The target is a bacterial sulfur carrier protein of thiamin biosynthesis. The site considered here is a short helix with its flanking loops and nearby helical turns, where leucines lie among charged and polar side chains.

Target sequence: MNITTNGDAVSIDPLTVQEYLLSLGIDPRRVAVELNLEILPKAQYETTDLAEGDTLEIVQFVGGGSLPASLPKAG

Starting antibody Fv: VH: QVQLQESGPGLVKPSQTLSLTCSFSGFSLSNSVFYVGWIRQPSGKGLEWLAYINGNDDKLYNPSLKSRLTISKDTSKNQVSLKITSVTAADTAVYFCARAIGLIIDYWGQGTLVTVSS VL: DIQMTQSTSSLSASVGDRVTITCRASQRIDEQLAWYQQKPGKAVKLLIYYASTLNSGVPSRFSGSGSGTDYTLTISSLQQEDFATYFCQQLLELPITFGQGTKLEIK

The predicted pose of the binder on its target:
Amino acid sequence: MNITTNGDAVSIDPLTVQEYLLSLGIDPRRVAVELNLEILPKAQYETTDLAEGDTLEIVQFVGGGSLPASLPKAG
Amino acid sequence: QVQLQESGPGLVKPSQTLSLTCSFSGFSLSNSVFYVGWIRQPSGKGLEWLAYINGNDDKLYNPSLKSRLTISKDTSKNQVSLKITSVTAADTAVYFCARAIGLIIDYWGQGTLVTVSS
Amino acid sequence: DIQMTQSTSSLSASVGDRVTITCRASQRIDEQLAWYQQKPGKAVKLLIYYASTLNSGVPSRFSGSGSGTDYTLTISSLQQEDFATYFCQQLLELPITFGQGTKLEIK
Repeated sequence: MNITTNGDAVSIDPLTVQEYLLSLGIDPRRVAVELNLEILPKAQYETTDLAEGDTLEIVQFVGGGSLPASLPKAG
Repeated sequence: QVQLQESGPGLVKPSQTLSLTCSFSGFSLSNSVFYVGWIRQPSGKGLEWLAYINGNDDKLYNPSLKSRLTISKDTSKNQVSLKITSVTAADTAVYFCARAIGLIIDYWGQGTLVTVSS
Repeated sequence: DIQMTQSTSSLSASVGDRVTITCRASQRIDEQLAWYQQKPGKAVKLLIYYASTLNSGVPSRFSGSGSGTDYTLTISSLQQEDFATYFCQQLLELPITFGQGTKLEIK
């Protein structure tokens, strides 16, 4: 499916918001997510499926630690 | 709802090939974000990562064991398989199937014991 | 490779105790650390990731802290079901490596 993340077009497989954040190496507790121009409450990250054409804005809060590494793809 | 279950031979003779199958549900490997693979634990010892595979057929192996390992998947059956060649008593362990997102291992199976014995 | 060290292999405690389990990395991992709970014959459970973020469904008596190379898992009031082996894992790089485990036993 095709979505927009922080203004960039990306092609992803079907994921929840939580799974998407983890796939980017992002700690869900250290960000705010705006989904389709509405703030998504953190309690809904695990139950909210991303859909074709969705727009995400991911904003990292000041005072968070370093962003985690993600698994390399094919080395 | 995510579940993983290991299936293995129980007993393998030295020098043979050990074959393991993981059957999982609640997600699909058509999604390239998830890695599924294998971690083992010899009796009374620590955990040792063996291999991961994702939906794009990207394969990651523990370098210390890579020459003996082959990981593969069957996406339509929700299965991941591991082969370990030329087994010895050092390969006796509980073998866990596990799912990862990034390096985080969020779901594990219950493990299956494999004993390498004459 | 990043080596993970849990200096205590076994720890005895009673129900209601506050328990602290430690983990040290061979290099800075900057909060790239997970904690797991293992009971015999059961699936291993993810407790904490990114050093301090509690996994969904994990009781709030579990917490994690630390920075740089030194990390701790704390159980604020030990329950009967918490007697298990606890492992740390670094989340920074391949190969995936774990601490040796700390077994928490009934005193």

Residues are numbered sequentially along each chain, not by an antibody scheme. All structures and binding effects come from computation, and none has been measured. The starting Fv, which has no reliably modelled position on the target, is the first parent, meaning the best design so far.

Heavy-chain p.Asp58Tyr, in CDR-H2, has a negative predicted effect. An aromatic ring replaces a small acid, but neither design can be placed with confidence, so contacts cannot explain the decline. The parent stays.

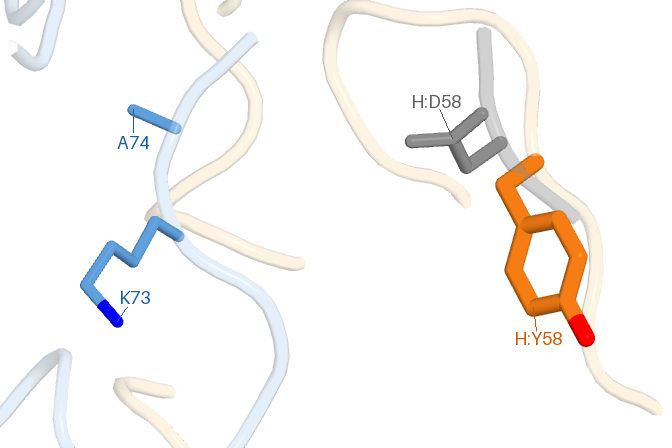
Heavy-chain p.Asp58Tyr, with the old side chain in gray, the new one in orange, and target Lys73 and Ala74 in blue. In every panel, a dashed line is a polar contact in that particular model; only those that persist from model to model count as bonds in the text.

For heavy-chain p.Gly102Lys, in CDR-H3, the predicted effect is strongly positive. The Fv now adopts a defined pose, with the lysine grazing target Leu22, Ser23, Leu24 and Gly25. Such light contact hardly accounts for the gain, so replacing flexible glycine may also help by restricting the loop's shape. This variant becomes the parent.

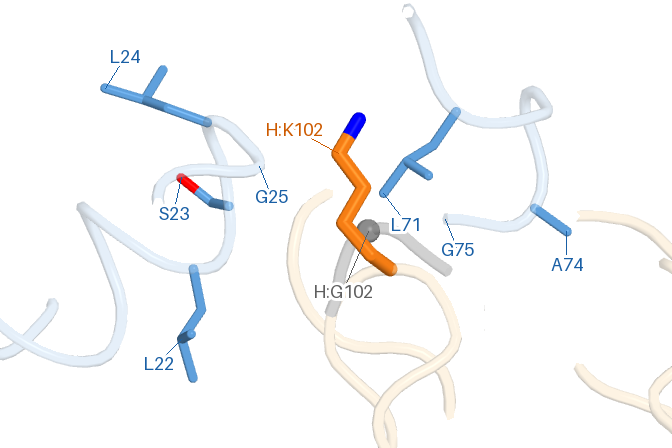
Heavy-chain p.Gly102Lys with target Leu22 through Gly25, Leu71, Ala74 and Gly75.

Next door, heavy-chain p.Leu103Gln is predicted to be neutral. Neither the hydrophobic leucine nor the polar glutamine keeps a contact with the target, which plausibly explains the tolerance. Leucine is retained.

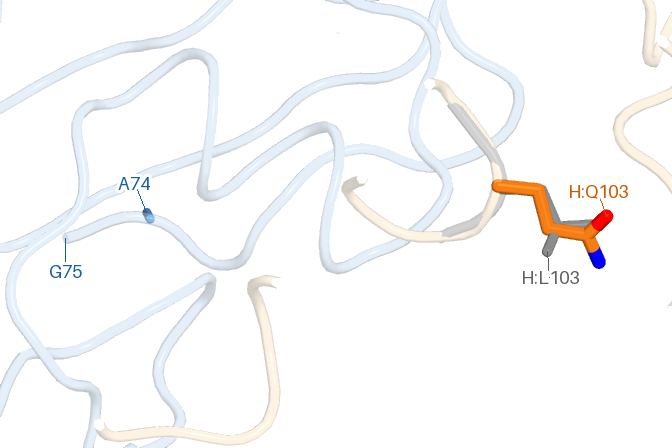
Heavy-chain p.Leu103Gln with target Ala74 and Gly75.

Pairing heavy-chain p.Asn56Asp with light-chain p.Ser52Met gives a positive predicted effect. Heavy-chain position 56, in CDR-H2, has no lasting contact either way. In CDR-L2, the serine's hydrogen bonds to target Arg29, including a backbone bond, give way to methionine packing. A flexible, nonpolar side chain may suit arginine's long aliphatic stem, although neither mutation is tested alone. Both are carried forward.

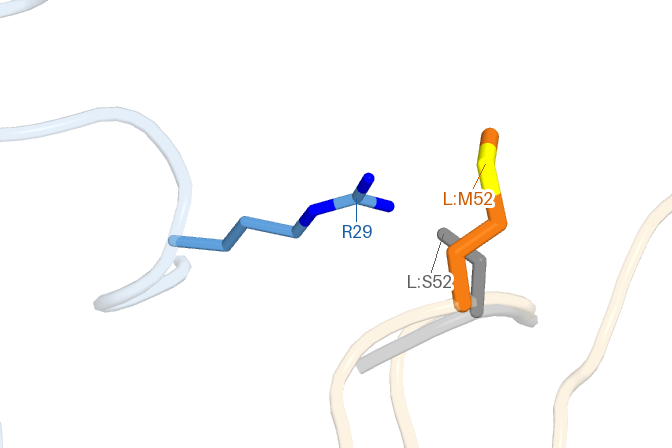
Light-chain p.Ser52Met with target Arg29.

The predicted effect of heavy-chain p.Ser30Thr/p.Val36Asn/p.Leu60Asn is positive. Position 30, in CDR-H1, gives up a faint contact with target Asp13, while positions 36 in CDR-H1 and 60 in CDR-H2 engage the target neither before nor after. Elsewhere, heavy-chain Lys102 now rests against target Ser23. This suggests an indirect adjustment of the loops, with no single mutation identifiable as the cause. All three enter the parent.

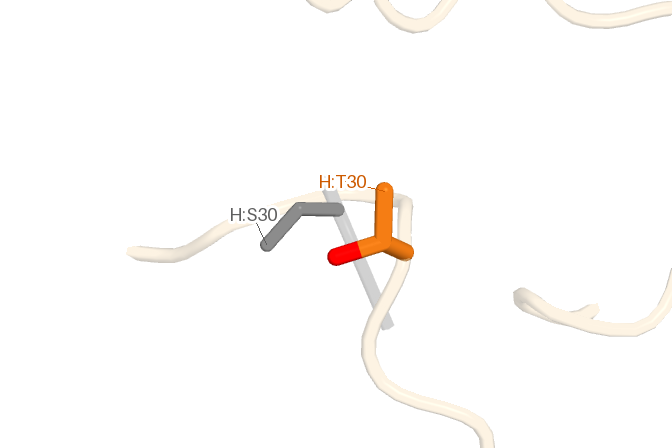
Heavy-chain p.Ser30Thr, with no target residue near enough to draw.

Heavy-chain p.Val33Thr/p.Tyr35Asn/p.Ile101Val leaves predicted binding essentially unchanged. In CDR-H1, Thr33 keeps valine's contact with target Leu15 but not Ser23, and position 35 remains unengaged. In CDR-H3, the shorter Val101 holds target Leu22 and Ser23 but loses Glu19, while heavy-chain Lys102 shifts from target Ser23 to Gly25. This patch appears to tolerate modest repacking, and the parent is kept.

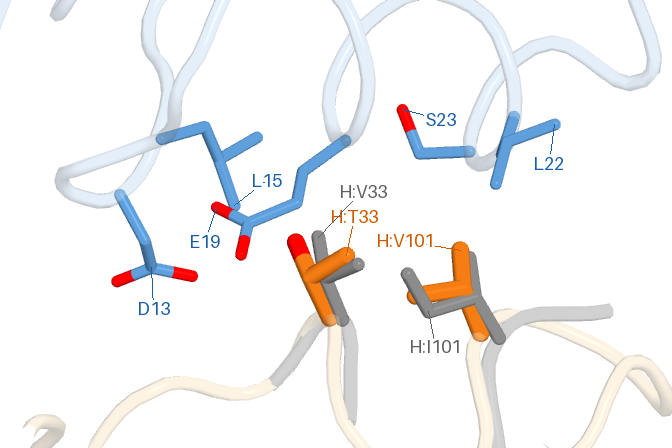
Heavy-chain p.Val33Thr/p.Ile101Val with target Asp13, Leu15, Glu19, Leu22 and Ser23.

With heavy-chain p.Arg99Lys and light-chain p.Tyr50Asn, the predicted effect is strongly negative. Lysine preserves the CDR-H3 salt bridge to target Glu19, whereas the CDR-L2 asparagine only brushes target Asp27, against which tyrosine packs. The lost ring is the more visible explanation, but a cost from lysine cannot be excluded. Neither mutation is kept.

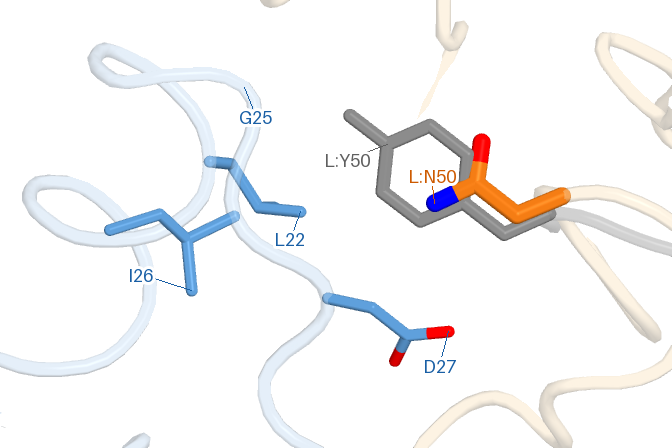
Light-chain p.Tyr50Asn with target Leu22, Gly25, Ile26 and Asp27.

Heavy-chain p.Ser32Phe/p.Ile101Val together with light-chain p.Ser56Phe has a negative predicted effect. In CDR-H1, Ser32's hydrogen bonds to target Asp13 are replaced by a glancing contact, and heavy-chain Val101 again falls short of target Glu19. In CDR-L2, Phe56 lies against target Gln18, Ala43 and Glu46 but forfeits serine's hydrogen bond to Glu46. Since the valine also occurs in a neutral variant, the likelier cost is removing hydroxyls that pair with acids. The parent stands.

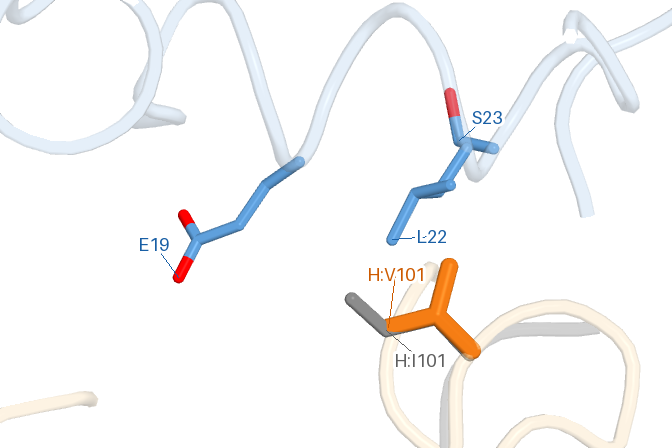
Heavy-chain p.Ile101Val with target Glu19, Leu22 and Ser23.

Light-chain p.Tyr49Val, in the framework beside CDR-L2, is neutral in the prediction. Valine loses the tyrosine's hydrogen bond to target Gln18 and its packing against Leu22 and Pro28, and heavy-chain Lys102 no longer rests on target Ser23. New packing may compensate, as light-chain Tyr50 meets target Pro28 and light-chain Ser56 settles against target Glu46. The parent keeps tyrosine.

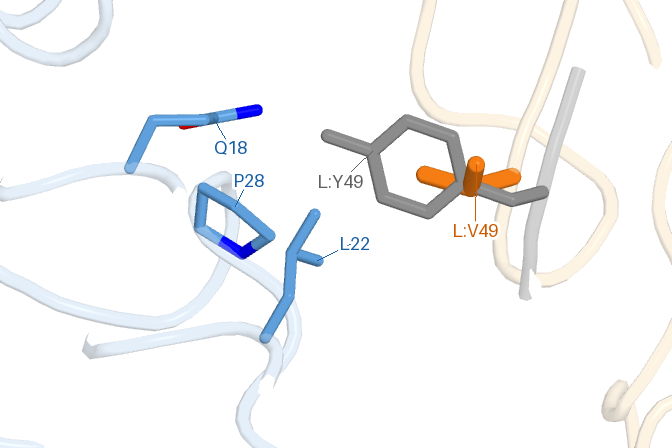
Light-chain p.Tyr49Val with target Gln18, Leu22 and Pro28.

Heavy-chain p.Lys102Gly and light-chain p.Met52Ser restore two starting residues, with a strongly negative predicted effect. Glycine loses the packing against target Ser23 and merely skims Leu22, while serine trades packing against target Arg29 for a backbone hydrogen bond. The salt bridge between heavy-chain Arg99 and target Glu19 also disappears. That fits a role for Lys102 in organizing CDR-H3, though the two reversions are not separated here. Both are discarded.

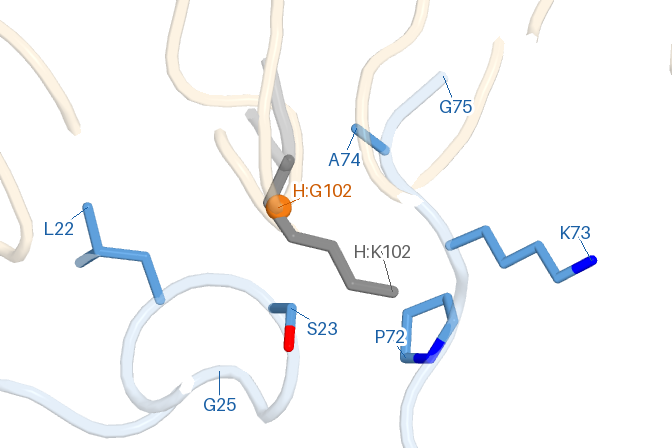
Heavy-chain p.Lys102Gly with target Leu22, Ser23, Gly25 and Pro72 through Gly75.

The predicted effect of light-chain p.Tyr49Arg/p.Tyr50Phe is strongly negative. Arg49 retains only faint contact with target Gln18, Leu22 and Pro28, without the hydrogen bond, while Phe50 still packs against target Asp27 and adds Leu22. Because valine is tolerated at position 49, lost contacts there seem an insufficient explanation. A bulky charge near nonpolar residues, or the missing hydroxyl at position 50, could be responsible. The parent is unchanged.

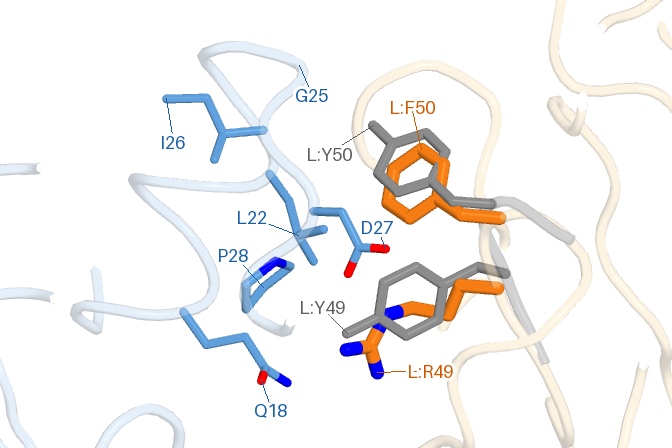
Light-chain p.Tyr49Arg/p.Tyr50Phe with target Gln18, Leu22 and Gly25 through Pro28.

On its own, light-chain p.Tyr50Thr has a large negative predicted effect. Threonine forms a hydrogen bond to target Asp27 in place of the ring's packing, and neighboring light-chain Tyr49 loses its bond to target Gln18. A small polar side chain apparently cannot stand in for tyrosine's broad surface, so tyrosine stays.

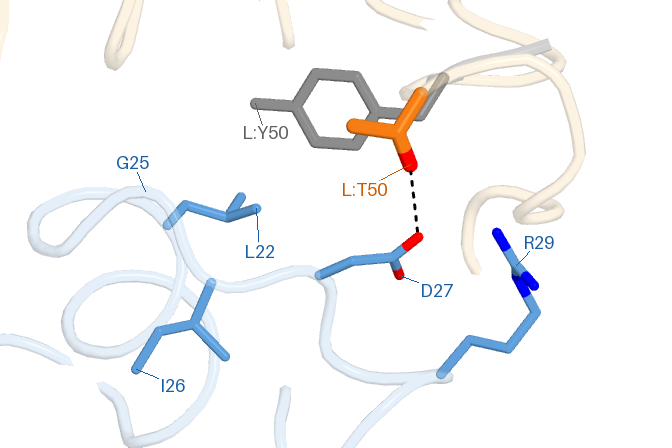
Light-chain p.Tyr50Thr with target Leu22, Gly25, Ile26, Asp27 and Arg29.

Combining heavy-chain p.Ser32Tyr/p.Lys102Ile with light-chain p.Tyr50Glu is strongly negative for predicted binding. In the parent these positions meet target Asp13, Ser23 and Asp27, respectively, but the variant cannot be placed reliably. Repulsion between the new glutamate and target Asp27 is one possibility, with no dependable contacts to confirm it. None of the mutations is adopted.

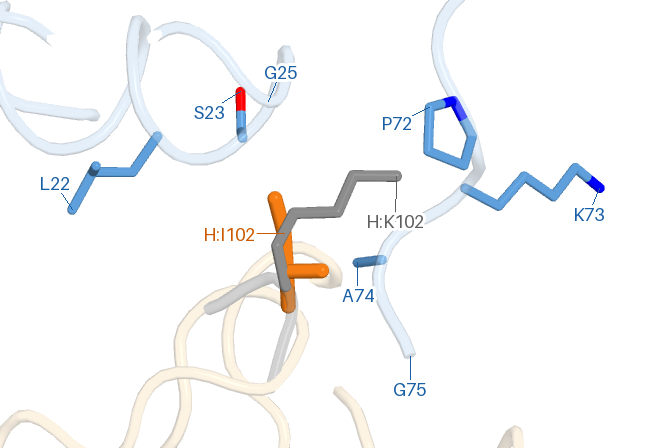
Heavy-chain p.Lys102Ile, overlaid on the parent's pose, with target Leu22, Ser23, Gly25 and Pro72 through Gly75.

Light-chain p.Leu94Ala, in CDR-L3, has a neutral predicted effect. Neither side chain makes a persistent contact, so trimming it seems to remove nothing the interface uses. Leucine remains.

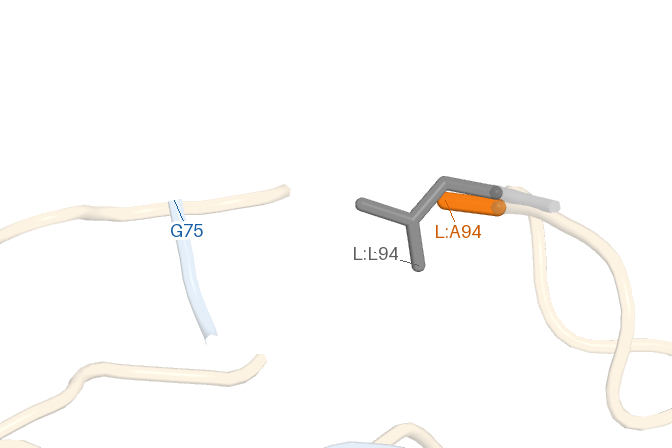
Light-chain p.Leu94Ala with target Gly75.

For light-chain p.Tyr50Asn/p.Leu94His, the predicted effect is strongly negative. Asn50 exchanges tyrosine's packing for a hydrogen bond to target Asp27, while position 94 stays unengaged. The resemblance to the threonine variant points to position 50 as the probable cause, and the parent is retained.

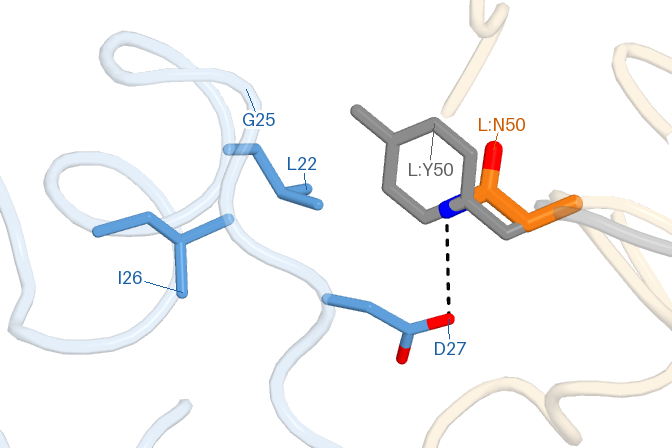
Light-chain p.Tyr50Asn with target Leu22 and Gly25 through Asp27.

In CDR-H3, heavy-chain p.Ile101Gln/p.Lys102Phe/p.Leu103Gly produces a large negative predicted effect. The parent's Ile101 packs against target Glu19, Leu22 and Ser23, and its Lys102 against Ser23, whereas the variant has no trustworthy pose. Changing polarity, bulk and flexibility together may disrupt the loop, but the individual costs are unknown. The variant is set aside.

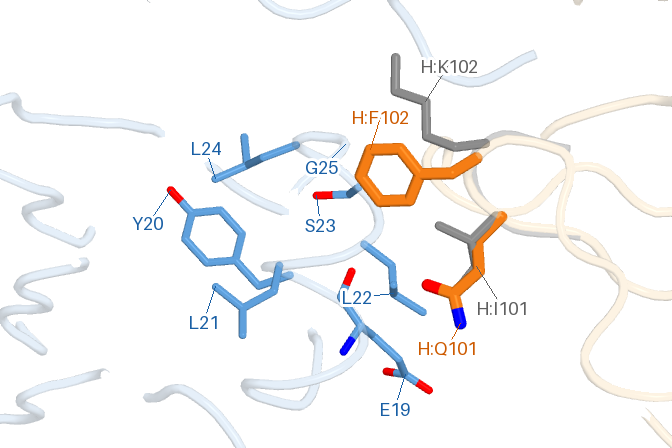
Heavy-chain p.Ile101Gln/p.Lys102Phe, overlaid on the parent's pose, with target Glu19 through Gly25.

The best design overall carries heavy-chain p.Ser30Thr/p.Val36Asn/p.Asn56Asp/p.Leu60Asn/p.Gly102Lys and light-chain p.Ser52Met. Its interface is confidently modelled, and its predicted binding is far better than that of the starting Fv.

Final sequence: VH: QVQLQESGPGLVKPSQTLSLTCSFSGFSLTNSVFYNGWIRQPSGKGLEWLAYINGDDDKNYNPSLKSRLTISKDTSKNQVSLKITSVTAADTAVYFCARAIKLIIDYWGQGTLVTVSS VL: DIQMTQSTSSLSASVGDRVTITCRASQRIDEQLAWYQQKPGKAVKLLIYYAMTLNSGVPSRFSGSGSGTDYTLTISSLQQEDFATYFCQQLLELPITFGQGTKLEIK

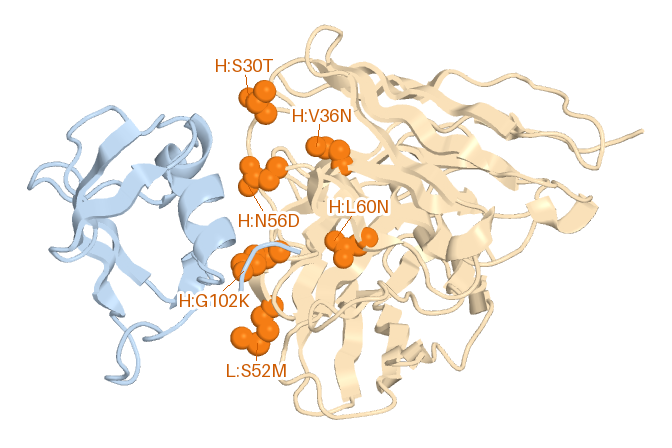
The final complex, with the target in pale blue, the Fv in pale orange, and side chains that differ from the start as orange spheres.

The predictions favor a binder that covers the target's leucines and offers polar partners to the surrounding acids. Heavy-chain Val33 and Phe34 cover target Leu15, and heavy-chain Ile101 supplies aliphatic packing against target Glu19, Leu22 and Ser23. Around them, heavy-chain Asn31 and Ser32 engage target Asp13, and heavy-chain Arg99 pairs with target Glu19. Light-chain Thr53 and Ser56 form hydrogen bonds to target Asp27 and Glu46, respectively, while light-chain Met52 lies against target Arg29. None of these binder residues is tested in isolation.

The clearest predicted preferences are lysine over glycine at heavy-chain position 102, and tyrosine at light-chain position 50, packed against target Asp27. Heavy-chain position 103 accepts glutamine, and light-chain positions 49 and 94 accept valine and alanine, all without gain. The predictions disfavor small polar replacements for light-chain Tyr50, even those that add a hydrogen bond. On the weaker evidence of combined mutations, they also disfavor aromatic rings in place of the acid-binding serines, arginine at light-chain position 49 alongside phenylalanine at 50, and wholesale replacement of the CDR-H3 tip.